Biochemist: The target is a bacterial arsenate reductase: MSVVLYHNPDCSKSRALKSALEDRGQSFSVISYLQTPLSRSEILAVIGLLTEPPGAMVRKDRRFSELELDPSQYGEKASAENVADLLVDHPELMQRPILRGGHRAAIGRPLEQALDLL

The starting binder is a nanobody, numbered sequentially along its chain: QVQLVESGGGLAQAGGSLRLSCAASGRTSSAGLMAWFRQPPGKEREFVAAGSKDGGKTYYADSVKGRFTISRDNAKNTVYLQMNSLKPEDTAVYYCAAAHGKKSRKEELFRYWGQGTQVTVSS

Backbone model:
């Protein structure tokens, strides 16, 4: 089973998941998505494997507000296509960490949600 | 992932009219807001008009209000600027721009830009 961590090293929760994988001896690869941005098709693939709706991949933080985005467009009813188009242009808005293994993916918030994939 | 191509610029007499078009290709959700900016000779680029994809609000700079009308054909992914009662001070390069947002006049929030089309208004 190929395990991929979508990682932001400046994020404490992302670092915690990485450490937990290492402490368990889990073999995995790391994608630092701010340095090596995901393609639209990769983002859509991750969305399709998540248990959460697509809007959960969009951070509604200060940067989201600075971009004057419409929160209702990226909420519970957000389409995967709209989310992917945003995250291609604004990878800083992608929720992290994300763990992908086999045909499943999870946002590591809380950490245990992602570890349960293993 | 959005390309913008302006057309319809050219030479007009004062008091005349021109209609600019901006065709967007690619992923239309990246053009939820489309706008026109212009750069007069020797001046900084300035906001002209904006319209959202949902057909809600249109927004105009005070200098063009009542003379210019922005409209949008979502089936063609095209935005138009109807420019009436043209003045020599409307002379500028007109740029089409697109953003994910729903409302903005801030140039820095527009991620996609066309190459521009020249409008020259003679007295």
């Amino acid at each position: 089973m190929s395990v991929v961590l979508y990682h932001n090293p400046d994020c404490s929760k992302s670092r915690a998941l990485k450490s937990a994988l290492e402490d368990r001896g889990q073999s995995f690869s790391v994608i630092s998505y701010l340095q090596t941005p995901l393609s639209r098709s990769e983002i859509l693939a991750v969305i399709g494997l998540l248990t959460e709706p697509p809007g959960a991949m969009v951070r509604k933080d200060r940067r989201f507000s600075e971009l004057e985005l419409d929160p209702s467009q990226y909420g519970e009813k957000a389409s995967a296509e709209n989310v992917a188009d945003l995250l291609v242009d604004h990878p800083e808005l992608m929720q992290r960490p994300i763990l992908r293994g086999g045909h499943r993916a999870a946002i590591g918030r809380p950490l245990e949600q992602a570890l349960d994939l293993l | 992932q959005v390309q913008l191509v302006e057309s319809g610029g050219g030479l007009a007499q004062a008091g005349g009219s021109l209609r600019l078009s901006c065709a967007a290709s690619g992923r239309t959700s990246s053009a939820g807001l489309m706008a026109w900016f212009r750069q007069p000779p020797g001046k900084e680029r300035e906001f002209v008009a904006a319209g959202s994809k949902d057909g809600g609000k249109t927004y105009y700079a005070d200098s063009v209000k009542g003379r210019f009308t922005i409209s949008r054909d979502n089936a063609k992914n095209t935005v138009y600027l109807q420019m009436n009662s043209l003045k020599p001070e409307d002379t500028a390069v007109y740029y089409c721009a697109a953003a994910h947002g729903k409302k903005s006049r801030k140039e820095e929030l527009f991620r996609y830009w066309g190459q521009g089309t020249q409008v020259t208004v003679s007295s």

Structural biologist: Every structure and binding outcome here is a computer prediction, not a measurement.

Biochemist: The first round changes the binder's alanine 31 to isoleucine, in CDR1. What happens?

Structural biologist: It gives a predicted gain and becomes the parent sequence. Neither side chain holds a steady target contact, so the effect may be indirect. The binder's Ser29 switches its hydrogen bond from the target's Asp85 to Asn82, which Ser30 now also touches. In CDR3, Lys103 settles against the target's Glu68, while Lys106 loses its salt bridge there and His100 leaves Asp85.

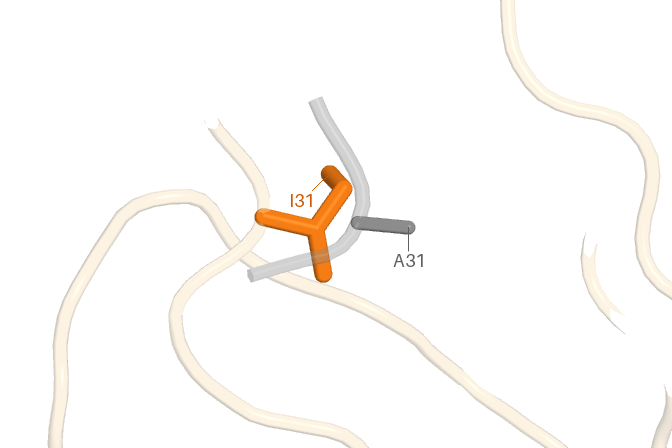
Alanine 31 to isoleucine, with the old side chain gray, the new one orange, and no target residue (otherwise blue) near enough to draw. The close-ups each come from a single predicted structure, whose polar contacts are dashed; the text goes by what most predictions agree on, which may be fewer bonds.

Biochemist: What about alanine 99 to arginine, in CDR3?

Structural biologist: A large predicted loss. Ala99 has no lasting target contact, and with arginine the binder cannot be placed reliably. The long side chain may disturb the loop, but no contacts are available to confirm that.

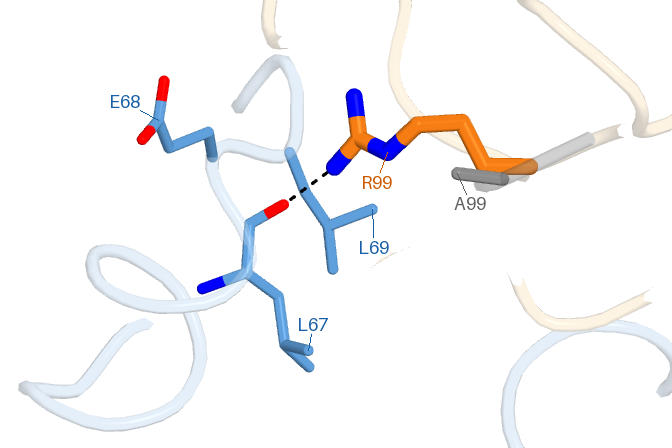
Alanine 99 to arginine, with the target's Leu67, Glu68 and Leu69.

Biochemist: And serine 30 to glycine, in CDR1?

Structural biologist: The prediction is a loss. Ser30 rests against the target's Asn82, whereas glycine only grazes Asn82 and Tyr74. Removing the side chain probably costs packing and loosens the loop.

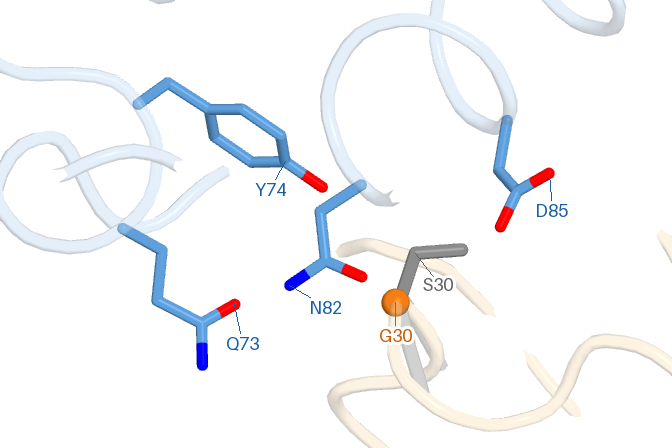
Serine 30 to glycine, with the target's Gln73, Tyr74, Asn82 and Asp85.

Biochemist: How does arginine 111 to methionine fare, in CDR3?

Structural biologist: Predicted binding is about unchanged, so the parent sequence stays. Arg111 forms a salt bridge with the target's Asp89. Methionine gives that up but lies against both Asp89 and His90, suggesting the charge is dispensable.

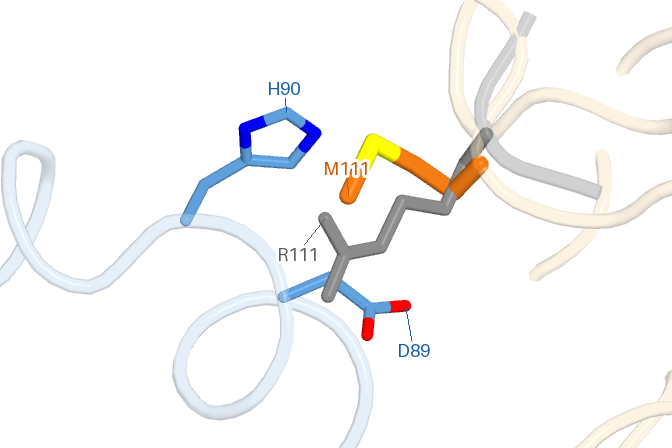
Arginine 111 to methionine, with the target's Asp89 and His90.

Biochemist: This round combines serine 29 to arginine, lysine 102 to arginine and lysine 103 to arginine. The result?

Structural biologist: No real predicted change, and none is kept. Arg29 retains the hydrogen bond to the target's Asn82 and reaches Glu81, but sits near the like-charged Arg40. Arg102 keeps the backbone hydrogen bond with Glu68 yet loses lysine's salt bridge to Asp70, while Arg103 gains one to Glu68. These effects may cancel.

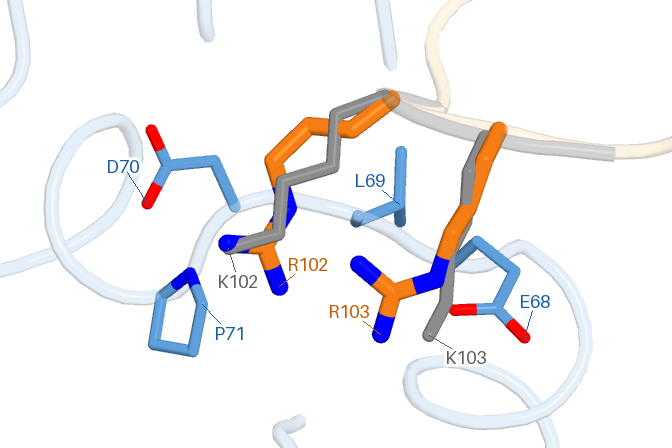
Lysine 102 to arginine and lysine 103 to arginine, with the target's Glu68, Leu69, Asp70 and Pro71.

Biochemist: What does serine 30 to isoleucine do?

Structural biologist: It brings a large predicted loss. Serine's contact with the target's Asn82 gives way to a complex with no dependable arrangement. Given the glycine result, I infer that this spot suits a small polar side chain.

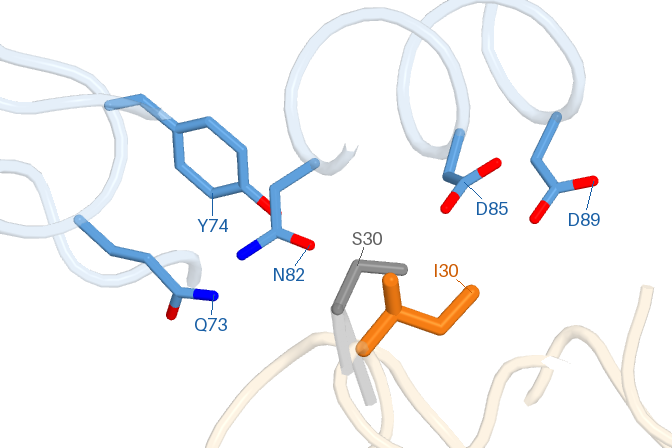
Serine 30 to isoleucine, with the target's Gln73, Tyr74, Asn82, Asp85 and Asp89.

Biochemist: And next door, serine 29 to tyrosine?

Structural biologist: Here too the predicted loss is large. Ser29 hydrogen-bonds to the target's Asn82, while the tyrosine variant finds no convincing binding position. Size alone seems an unlikely cause, since arginine is tolerated alongside other mutations. The rigid ring may be harder to accommodate.

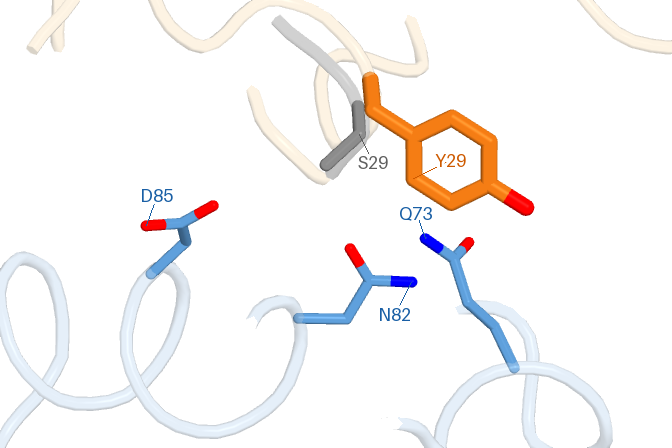
Serine 29 to tyrosine, with the target's Gln73, Asn82 and Asp85.

Biochemist: What comes of arginine 111 to asparagine?

Structural biologist: A predicted gain, and it joins the parent sequence. Asparagine still lies against the target's Asp89, but trades the salt bridge for a hydrogen bond to His90. Methionine touches His90 without a gain, so the short amide's hydrogen bond plausibly makes the difference.

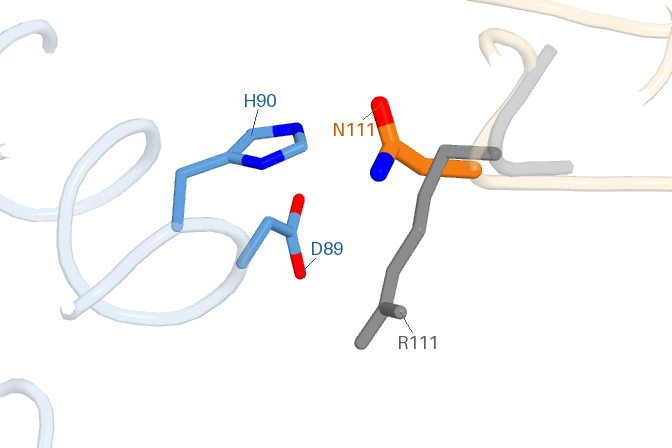
Arginine 111 to asparagine, with the target's Asp89 and His90.

Biochemist: How about tyrosine 112 to methionine, in CDR3?

Structural biologist: That is a predicted loss. Tyrosine sits against the target's Asp89 and hydrogen-bonds to it, whereas methionine, with no hydroxyl to offer, makes no stable contact. A salt bridge appearing between the binder's Arg27 and the target's Asp85 apparently cannot compensate.

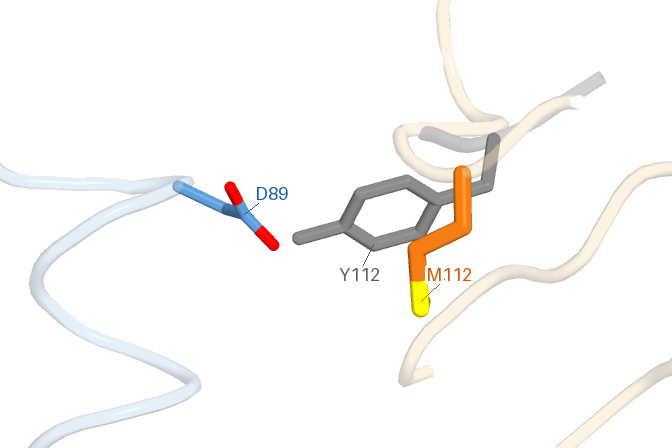
Tyrosine 112 to methionine, with the target's Asp89.

Biochemist: And serine 29 to aspartate?

Structural biologist: It comes out level in the prediction, so serine stays. Aspartate loses the hydrogen bond to the target's Asn82 and just brushes that residue and Gln73, while the binder's Arg27 gains a salt bridge to Asp85. That hydrogen bond looks replaceable.

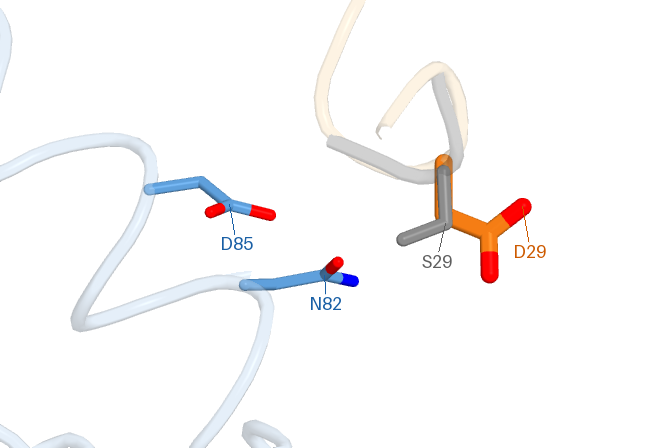
Serine 29 to aspartate, with the target's Asn82 and Asp85.

Biochemist: What follows from lysine 106 to arginine, in CDR3?

Structural biologist: Essentially no predicted change, and it is not kept. Lys106 has no persistent contact in the parent sequence, and arginine only skims the target's Glu66, probably too lightly to matter.

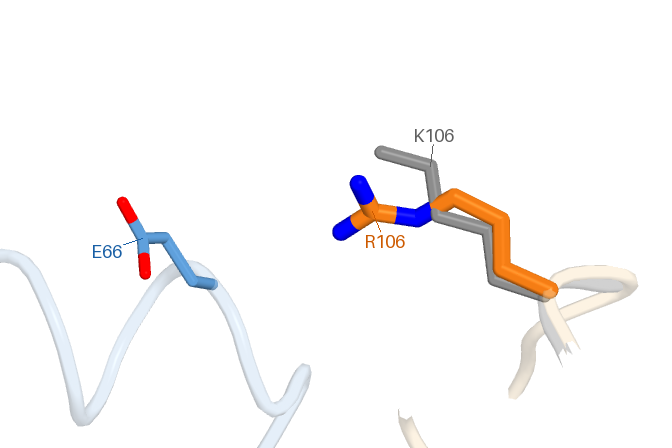
Lysine 106 to arginine, with the target's Glu66.

Biochemist: What about arginine 27 to alanine, in CDR1?

Structural biologist: The model predicts a loss. Arg27 lies along the target's Arg40 and Asp85, while alanine scarcely reaches Asp85. The long side chain's packing, and perhaps its attraction to Asp85, seem to outweigh repulsion from Arg40.

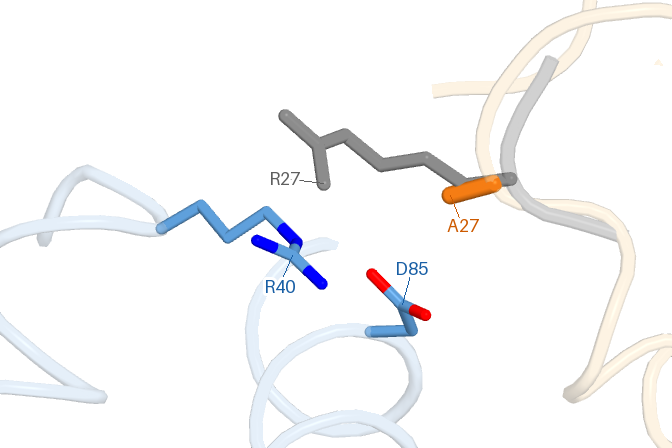
Arginine 27 to alanine, with the target's Arg40 and Asp85.

Biochemist: This round takes glycine 32 to tryptophan, alanine 99 to arginine and lysine 106 to arginine. How do they fare?

Structural biologist: Together they give a predicted loss, although all three positions acquire contacts. Trp32 meets the target's Gln73, Arg99 hydrogen-bonds to the backbone of Leu67 and Glu68, and Arg106 forms a salt bridge with Glu68. However, the binder's Lys102 loses its backbone hydrogen bond with Glu68, and Asn111 leaves Asp89. The new contacts may displace better ones. Arg99 is suspect from its solo result, but this round cannot assign blame.

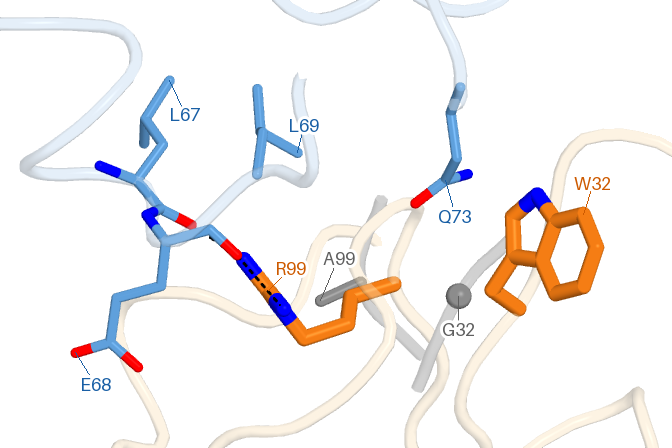
Alanine 99 to arginine and glycine 32 to tryptophan, with the target's Leu67, Glu68, Leu69 and Gln73.

Biochemist: And lysine 103 to arginine by itself?

Structural biologist: Predicted binding holds steady, and lysine stays. Both side chains rest on the target's Glu68, and arginine adds a salt bridge. Such pairs often contribute little when exposed to water, which could be the case here.

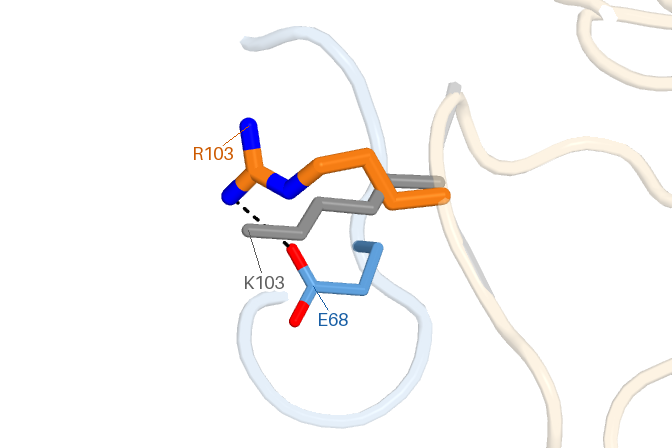
Lysine 103 to arginine, with the target's Glu68.

Biochemist: What about aspartate 54 to asparagine in CDR2, with serine 104 to glycine and phenylalanine 110 to tyrosine in CDR3?

Structural biologist: The set yields a predicted gain and enters the parent sequence. None of these positions contacts the target steadily, before or after, though the binder's Asn111 now also packs against the target's His90. Removing a negative charge could suit this acidic site, or CDR3 may settle differently, but no single mutation can be credited.

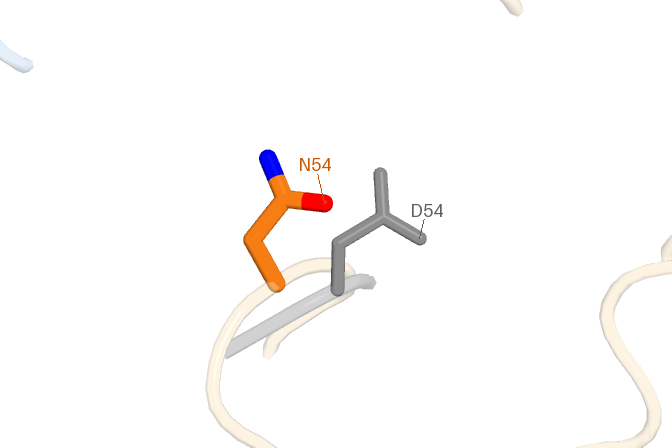
Aspartate 54 to asparagine, with no target residue near enough to draw.

Biochemist: Which design is best overall?

Structural biologist: That one, carrying Ile31, Asn54, Gly104, Tyr110 and Asn111. It shows a large predicted gain over the start, with a confidently modelled interface: QVQLVESGGGLAQAGGSLRLSCAASGRTSSIGLMAWFRQPPGKEREFVAAGSKNGGKTYYADSVKGRFTISRDNAKNTVYLQMNSLKPEDTAVYYCAAAHGKKGRKEELYNYWGQGTQVTVSS

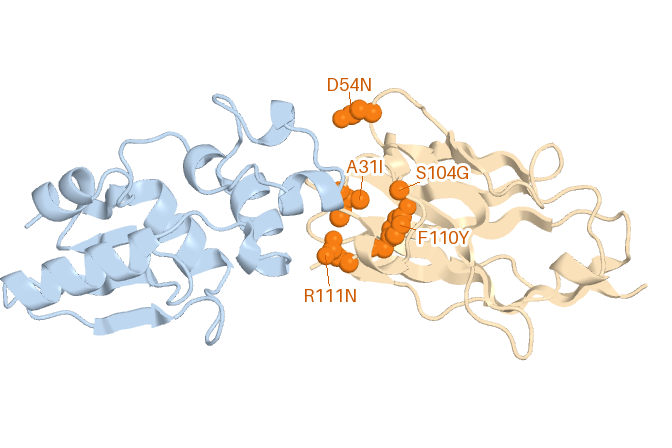
The final complex, with the target pale blue, the binder pale orange and side chains that differ from the start as orange spheres.

Biochemist: So what does this target want from a binder?

Structural biologist: The predictions favor well-fitted polar contacts on a largely helical, acidic surface. In CDR1, they favor a long arginine at 27 against the target's Arg40 and Asp85, and a small serine at 30 against Asn82. Position 29 is more permissive, and isoleucine at 31 seems to help indirectly.

In CDR3, they favor a short hydrogen-bonding amide at 111 for the target's His90, and tyrosine at 112 for Asp89. The binder's His100 also hydrogen-bonds to Asp89 and Leu109 covers Leu67, though neither is varied. Lys102 and Lys103 meet the target's acidic loop at Glu68 and Asp70, where arginine offers no predicted advantage.

They disfavor tyrosine at 29, glycine or isoleucine at 30, arginine at 99, and giving up the side chains at 27 or 112. Even on this acidic surface, an extra salt bridge does not by itself bring a predicted gain.